User: What is the target, and what binder do we start from?

Model: The target is a HicB family antitoxin from a type II toxin-antitoxin system in Chitinophagaceae, possibly just one domain of it. The binder is a nanobody, numbered sequentially along its chain.

Target: MTTEKFQLTGIFVQDPDSKGFTAFFAQLPNIIAEGDTEEDATINLIHTVQAVFEHQKDVQVKSFTPDKNIITKPFNLSFA

Starting nanobody: EVQLVESGGGLVQAGGSLRLSCVASGIVKDMKLMAWYRQPPGNERDWVATIKKGTTVYADSVKGRFTVSRDNAKNTLYLQMNSLEPEDTATYYCWDHGNQIWGQGTLVTVSS

Co-folded model of the target and the binder:
């Protein structure tokens, strides 16, 4: 099986008061999520990344008006 | 507007130590979750360490050699780097998740 994977490193920081976790990918530090367990924080982080990408896709496209010097193409990315 | 300014970088021989500072200025809101990153010459910016309140976590490559601490009264994040190796040569940046801002970086060069 040929795999072309985009490896991300998850960072989990436990809050000493609540004992919950704050999570982010080292490669995407601007996106954070929280959960009561590492598993919950992971699920929430993945959902947050998906939501950010959906929002950024819409904002970036709206910022560009196609003309002879600007080409837009749709891409679909999947992370297994 | 918030600014982060790193300092303390320089040239050091292998086995030596440096202490980096990251000072926040301006109207600073919640700096609960902060990190150190480094960018080796010609490479991508890599995660080094993160601190949230009293919890610190480190990349495997720096565990036991680097220590993050902070002084909330001075809005300053520190990185104590001991037992430096040539592979630690990089521009070091602080990152504040809350304010979503990077510092400008401080260069650390470790000679063999």
């Amino acid at each position: 099986m040929t795999t072309e994977k985009f490896q991300l490193t998850g960072i989990f920081v436990q809050d000493p008061d609540s004992k919950g976790f704050t999570a982010f990918f080292a490669q995407l530090p601007n996106i954070i999520a929280e959960g009561d367990t590492e598993e919950d924080a992971t699920i929430n982080l993945i959902h947050t990344v998906q939501a950010v990408f959906e929002h950024q896709k819409d904002v970036q496209v709206k910022s560009f008006t196609p003309d002879k010097n600007i080409i837009t193409k749709p891409f679909n990315l999947s992370f297994a | 507007e918030v600014q982060l300014v790193e300092s303390g970088g320089g040239l050091v021989q292998a086995g030596g130590s440096l202490r980096l500072s990251c000072v926040a200025s301006g109207i600073v809101k919640d700096m609960k979750l902060m990190a150190w990153y480094r960018q080796p010459p010609g490479n991508e910016r890599d995660w080094v360490a993160t601190i949230k309140k009293g919890t610190t976590v480190y990349a495997d490559s720096v565990k036991g050699r680097f220590t993050v601490s902070r002084d909330n009264a001075k809005n300053t994040l520190y990185l104590q780097m001991n037992s430096l190796e040539p592979e630690d040569t990089a521009t070091y940046y602080c990152w504040d998740h809350g304010n979503q801002i990077w510092g400008q970086g401080t260069l650390v060069t470790v000679s063999s």

Every structure and binding change here is a computed prediction, not a measurement.

User: Where is the site?

Model: It spans the target's strand residues Ile11 to Asp15, Thr22, Phe24 and Phe25, and its loop residues Pro16, Asp17, Ala26, Pro29, Asn30 and Ile32.

User: What does Lys52→Ile do, in the nanobody's CDR2?

Model: It ranks lower than the starting sequence. Neither is placed reliably on the target, so contacts cannot explain the difference.

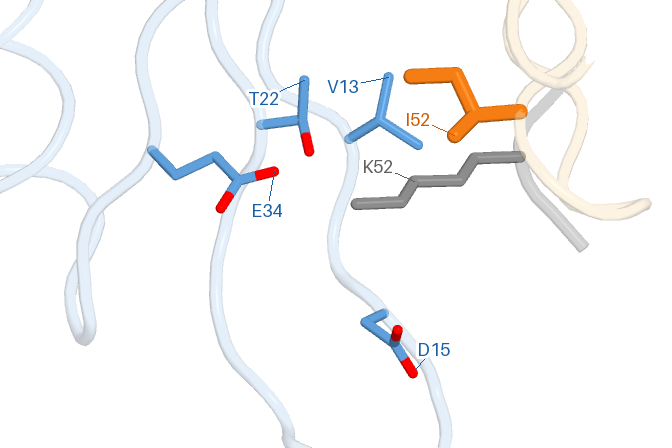
Lys52→Ile near target Val13, Asp15, Thr22 and Glu34, with the old side chain gray, the new one orange and target residues blue. In every panel, a dashed line is a polar contact in that particular model; the text goes by what most predictions agree on, which may be fewer bonds.

User: And Thr50→Leu, in the same loop?

Model: The calculation disfavors it. A larger, nonpolar side chain here leaves the binding position uncertain, with no dependable contacts to interpret.

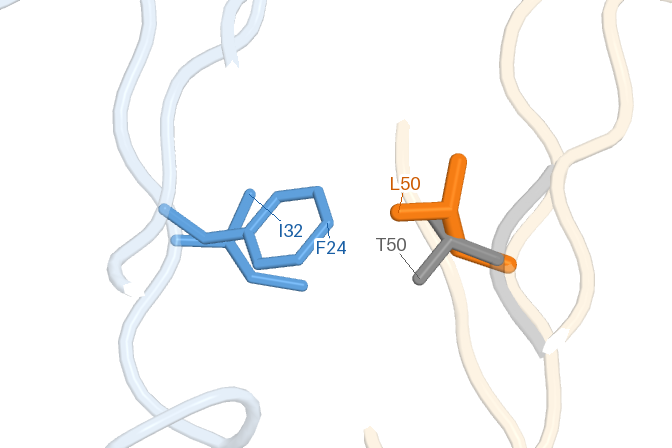
Thr50→Leu with target Phe24 and Ile32, the old binder overlaid on the new pose.

User: What about Thr50→Asn?

Model: This also ranks lower. The polar amide does no more than leucine to settle the pose, and the starting sequence remains the parent sequence.

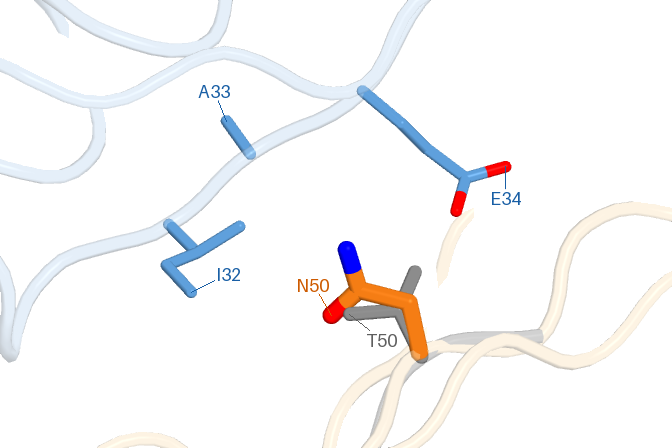
Thr50→Asn with target Ile32, Ala33 and Glu34, the old binder overlaid on the new pose.

User: How does Lys52→Leu fare?

Model: The modelled interaction gets much stronger, and this becomes the parent sequence. The nanobody now adopts a defined pose, with Leu52 against the target's Val13 and Asp15. Leucine plausibly covers the nonpolar Val13 well. Since isoleucine is equally greasy and does not help, shape probably matters too: leucine branches farther from the backbone.

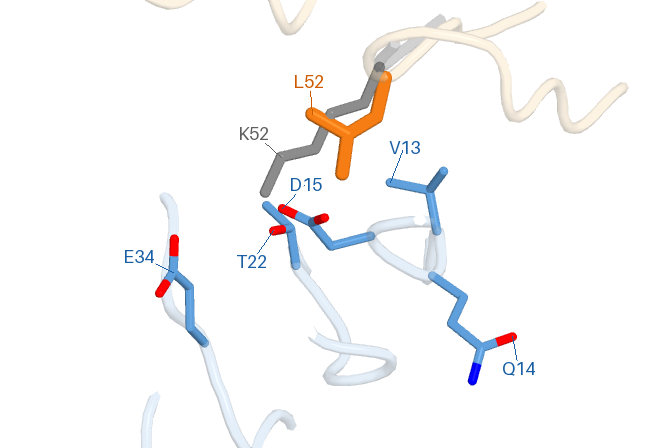
Lys52→Leu with target Val13, Gln14, Asp15, Thr22 and Glu34.

User: What happens with Val57→Tyr, also in CDR2?

Model: It ranks far lower. Val57 rests against the target's Val13, whereas with tyrosine the complex has no trustworthy arrangement. The ring may be too large for a spot that a compact side chain fills.

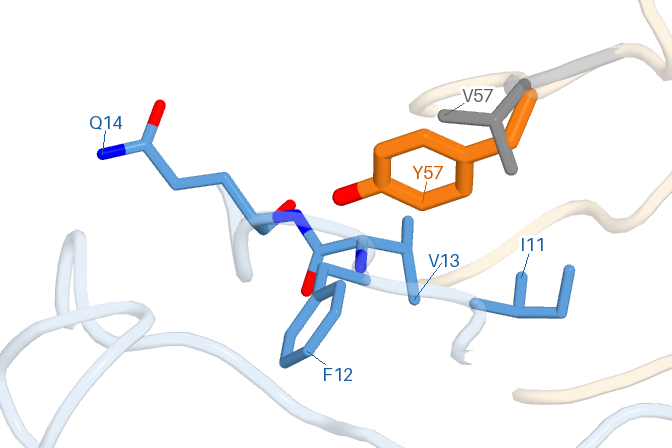
Val57→Tyr with target Ile11, Phe12, Val13 and Gln14, the variant overlaid on the earlier pose.

User: And Thr55→Val, in that loop?

Model: The modelled interaction gets weaker. Thr55 touches the target's Val13 and hydrogen-bonds to the backbone of Gln14. Valine keeps the Val13 contact and adds Pro16, but has no hydroxyl to make the bond. That loss seems to outweigh the added packing.

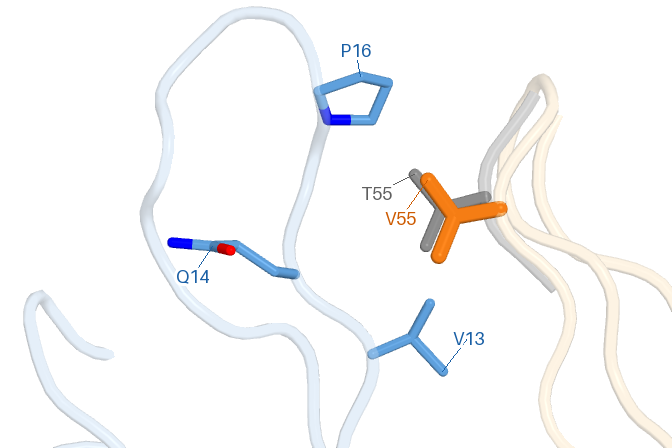
Thr55→Val with target Val13, Gln14 and Pro16.

User: What does Thr55→Asn give?

Model: It is favored by the calculation and joins Leu52 in the parent sequence. Asn55 retains the hydrogen bond to the target's Gln14 backbone while trading contact with Val13 for Pro16. Its amide may be better placed to make the bond while lying against the proline ring.

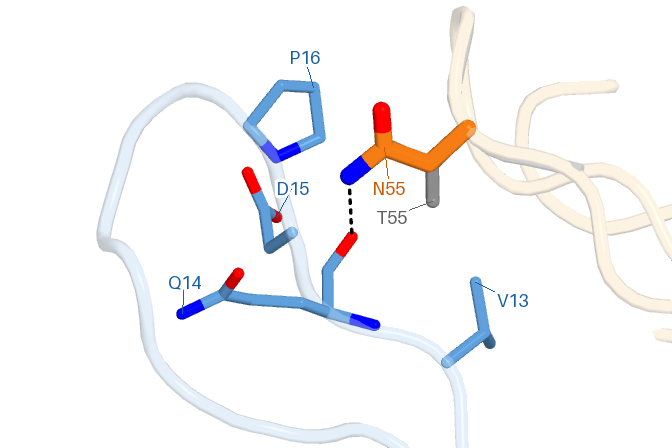
Thr55→Asn with target Val13, Gln14, Asp15 and Pro16.

User: Over in CDR3, what about His97→Phe?

Model: It ranks higher and is carried forward with Leu52 and Asn55. Both rings contact the target's Phe24, Pro29 and Ile32. Histidine's hydrogen bond to the Pro29 backbone disappears, as does one from the nanobody's Gln100 to the target's Asn30 backbone. A fully nonpolar ring apparently suits this hydrophobic patch well enough to offset those losses.

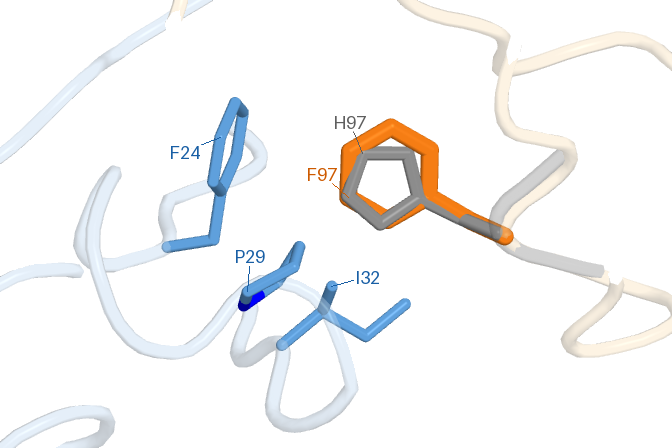
His97→Phe with target Phe24, Pro29 and Ile32.

User: How does Asn55→Asp compare?

Model: The calculation disfavors this mutation. Aspartate still meets the target's Pro16 but loses the bond to the Gln14 backbone. It is nearly the same shape as asparagine, yet cannot donate a hydrogen bond, which is a likely cause. Its negative charge may also sit poorly near the target's Asp15.

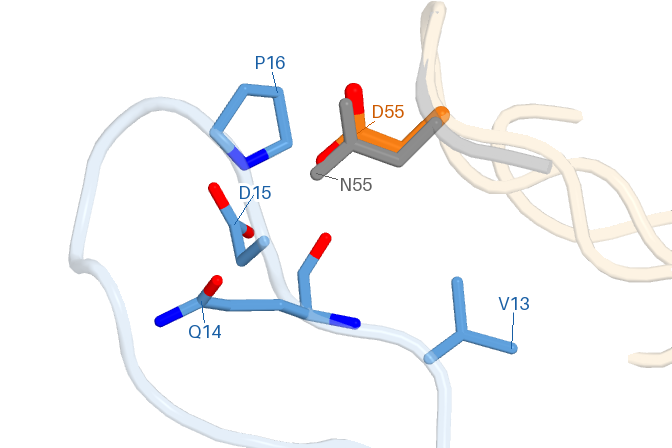
Asn55→Asp with target Val13, Gln14, Asp15 and Pro16.

User: And Asn55→Tyr?

Model: That ranks lower than the parent sequence. Tyrosine lies against the target's Gln14 and Pro16 without hydrogen-bonding to either. Its hydroxyl, at the far end of a ring, is presumably out of position to replace the amide.

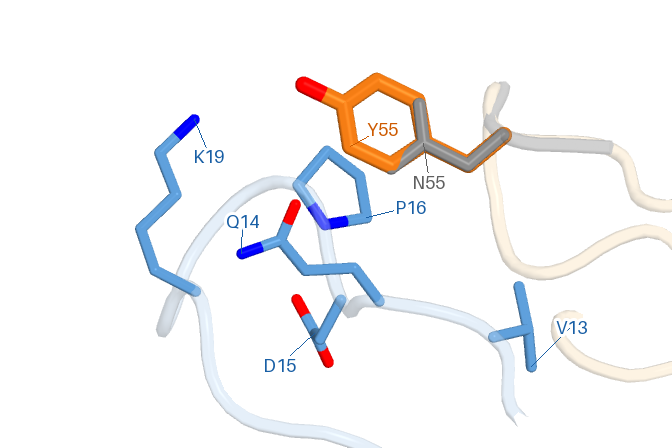
Asn55→Tyr with target Val13, Gln14, Asp15, Pro16 and Lys19.

User: What does Leu33→Tyr do in CDR1?

Model: It weakens the modelled interaction. Leu33 only grazes the target's Thr22 and Ile32, while tyrosine presses against both and hydrogen-bonds to Thr22. The contacts look richer, so they do not account for the result. Leu33 stays.

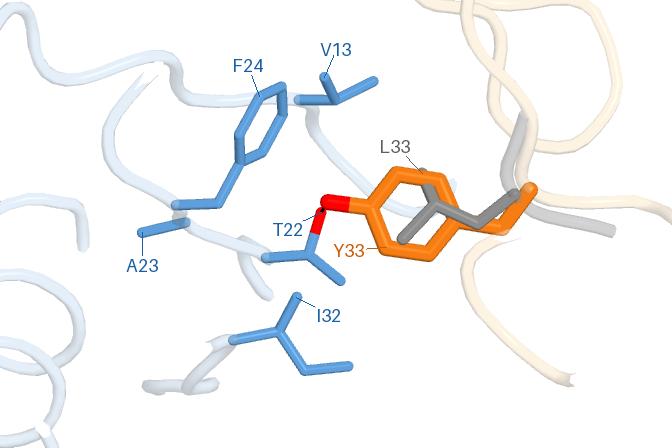
Leu33→Tyr with target Val13, Thr22, Ala23, Phe24 and Ile32.

User: What comes of Thr50→Asp?

Model: It is strongly disfavored. In the parent sequence, Thr50 nestles against the target's Val13 and Phe24, and with aspartate the pose becomes uncertain. Burying a charge there would be costly. Leucine and asparagine also rank lower, though in a sequence without a settled pose, so threonine's compact shape may matter as well.

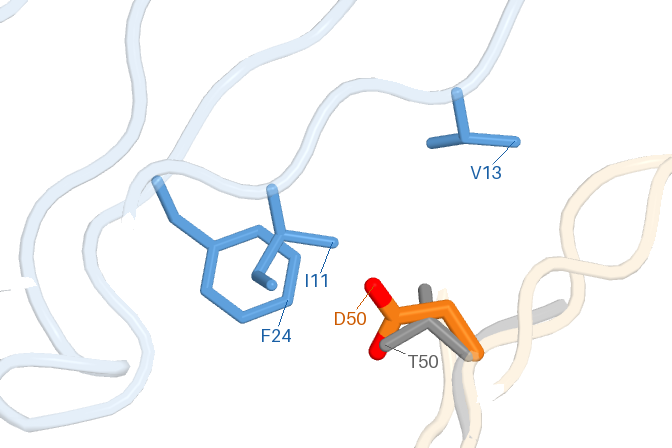
Thr50→Asp with target Ile11, Val13 and Phe24, the variant overlaid on the earlier pose.

User: And the step Leu52→Trp?

Model: The modelled interaction gets much weaker. Tryptophan touches the same target residues as leucine, Val13 and Asp15, so no lost partner explains the drop. Taken with isoleucine, it suggests that this position needs a particular size and shape beyond being hydrophobic.

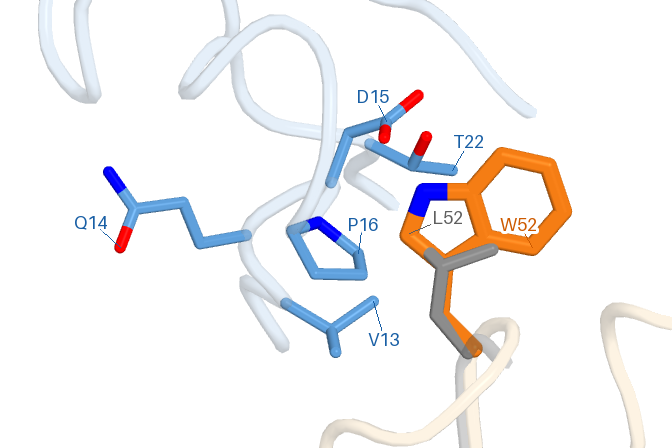
Leu52→Trp with target Val13, Gln14, Asp15, Pro16 and Thr22.

User: How does Asn55→Arg fare?

Model: It ranks about level with the parent sequence, which keeps Asn55. Arginine contacts the target's Val13 instead of Pro16 and hydrogen-bonds to Gln14, though no longer through that residue's backbone. Keeping a polar link to Gln14 may be why such a different side chain is tolerated.

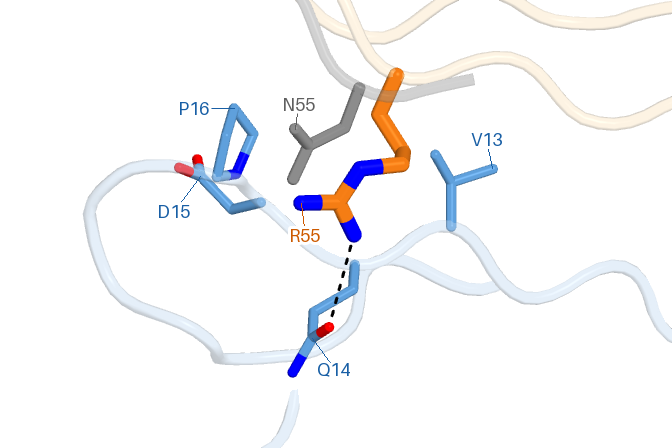
Asn55→Arg with target Val13, Gln14, Asp15 and Pro16.

User: What about Asn55→Ile?

Model: Isoleucine ranks lower. Like valine, it touches the target's Val13 and Pro16 but cannot bond to Gln14. Elsewhere, the nanobody's Trp95 gains a hydrogen bond to the target's Pro29 backbone, which apparently does not compensate.

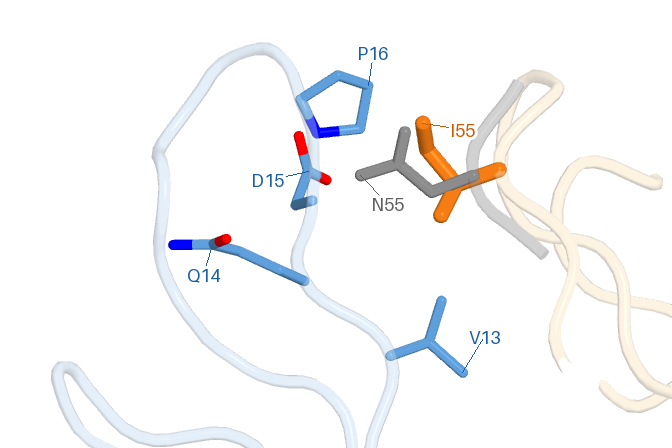
Asn55→Ile with target Val13, Gln14, Asp15 and Pro16.

User: And Phe97→Val?

Model: The calculation strongly disfavors it. Phenylalanine spans the target's Phe24, Pro29 and Ile32, while valine reaches only Ile32. Valine is nonpolar too, but probably too short to cover a patch that both histidine and phenylalanine reach across.

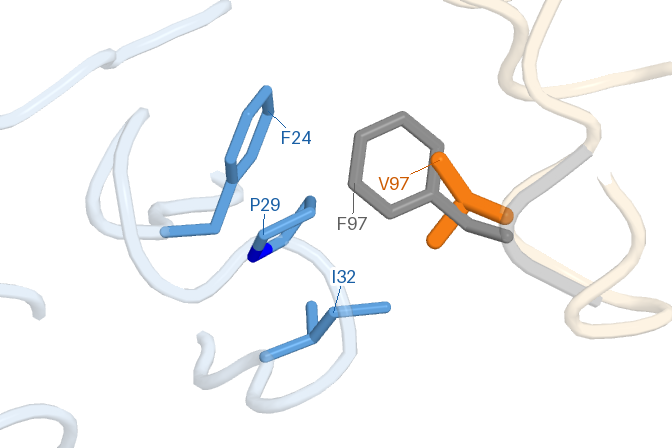
Phe97→Val with target Phe24, Pro29 and Ile32.

User: Which design is best overall?

Model: The one carrying Lys52→Leu + Thr55→Asn + His97→Phe. It ranks far higher than the start, and its predicted interface is moderately confident.

Final nanobody: EVQLVESGGGLVQAGGSLRLSCVASGIVKDMKLMAWYRQPPGNERDWVATILKGNTVYADSVKGRFTVSRDNAKNTLYLQMNSLEPEDTATYYCWDFGNQIWGQGTLVTVSS

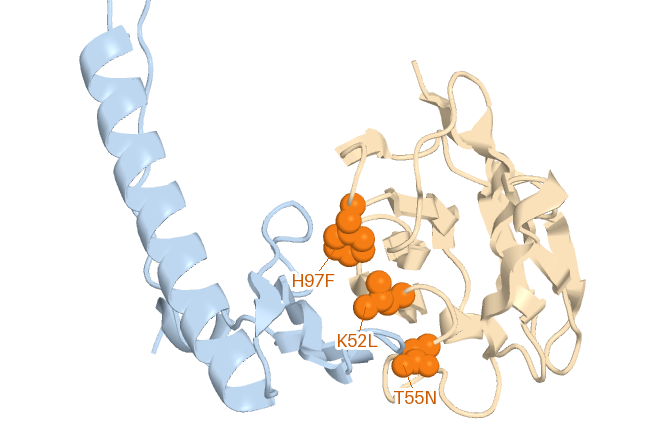
The whole final complex, with the target pale blue, the nanobody pale orange and the side chains that differ from the start as orange spheres.

User: What does this target want from a binder?

Model: The predictions favor closely fitted cover for two nonpolar areas. Around the target's Val13, that means leucine at nanobody position 52, with compact Thr50 and Val57. Over the target's Phe24, Pro29 and Ile32, it means an aromatic ring at 97, with phenylalanine preferred to histidine. They also favor a side chain at 55 that hydrogen-bonds to the target's Gln14, with asparagine and arginine about equal.

Other modelled contacts come from nanobody residues that are never varied here. Lys53 forms salt bridges with the target's Asp15 and Asp17. In the framework, Tyr37 hydrogen-bonds to the target's Ala26 backbone, and Trp47 covers Ile11, Phe24 and Ala26. Trp95, Gln100 and Trp102 gather around the target's Pro29 and Asn30 loop.

The predictions argue most strongly against bulky rings at 52 or 57, aspartate at 50 and a short side chain at 97. They also disfavor isoleucine at 52, tyrosine at 33 despite its added contacts, and replacements at 55 that give up the bond to Gln14.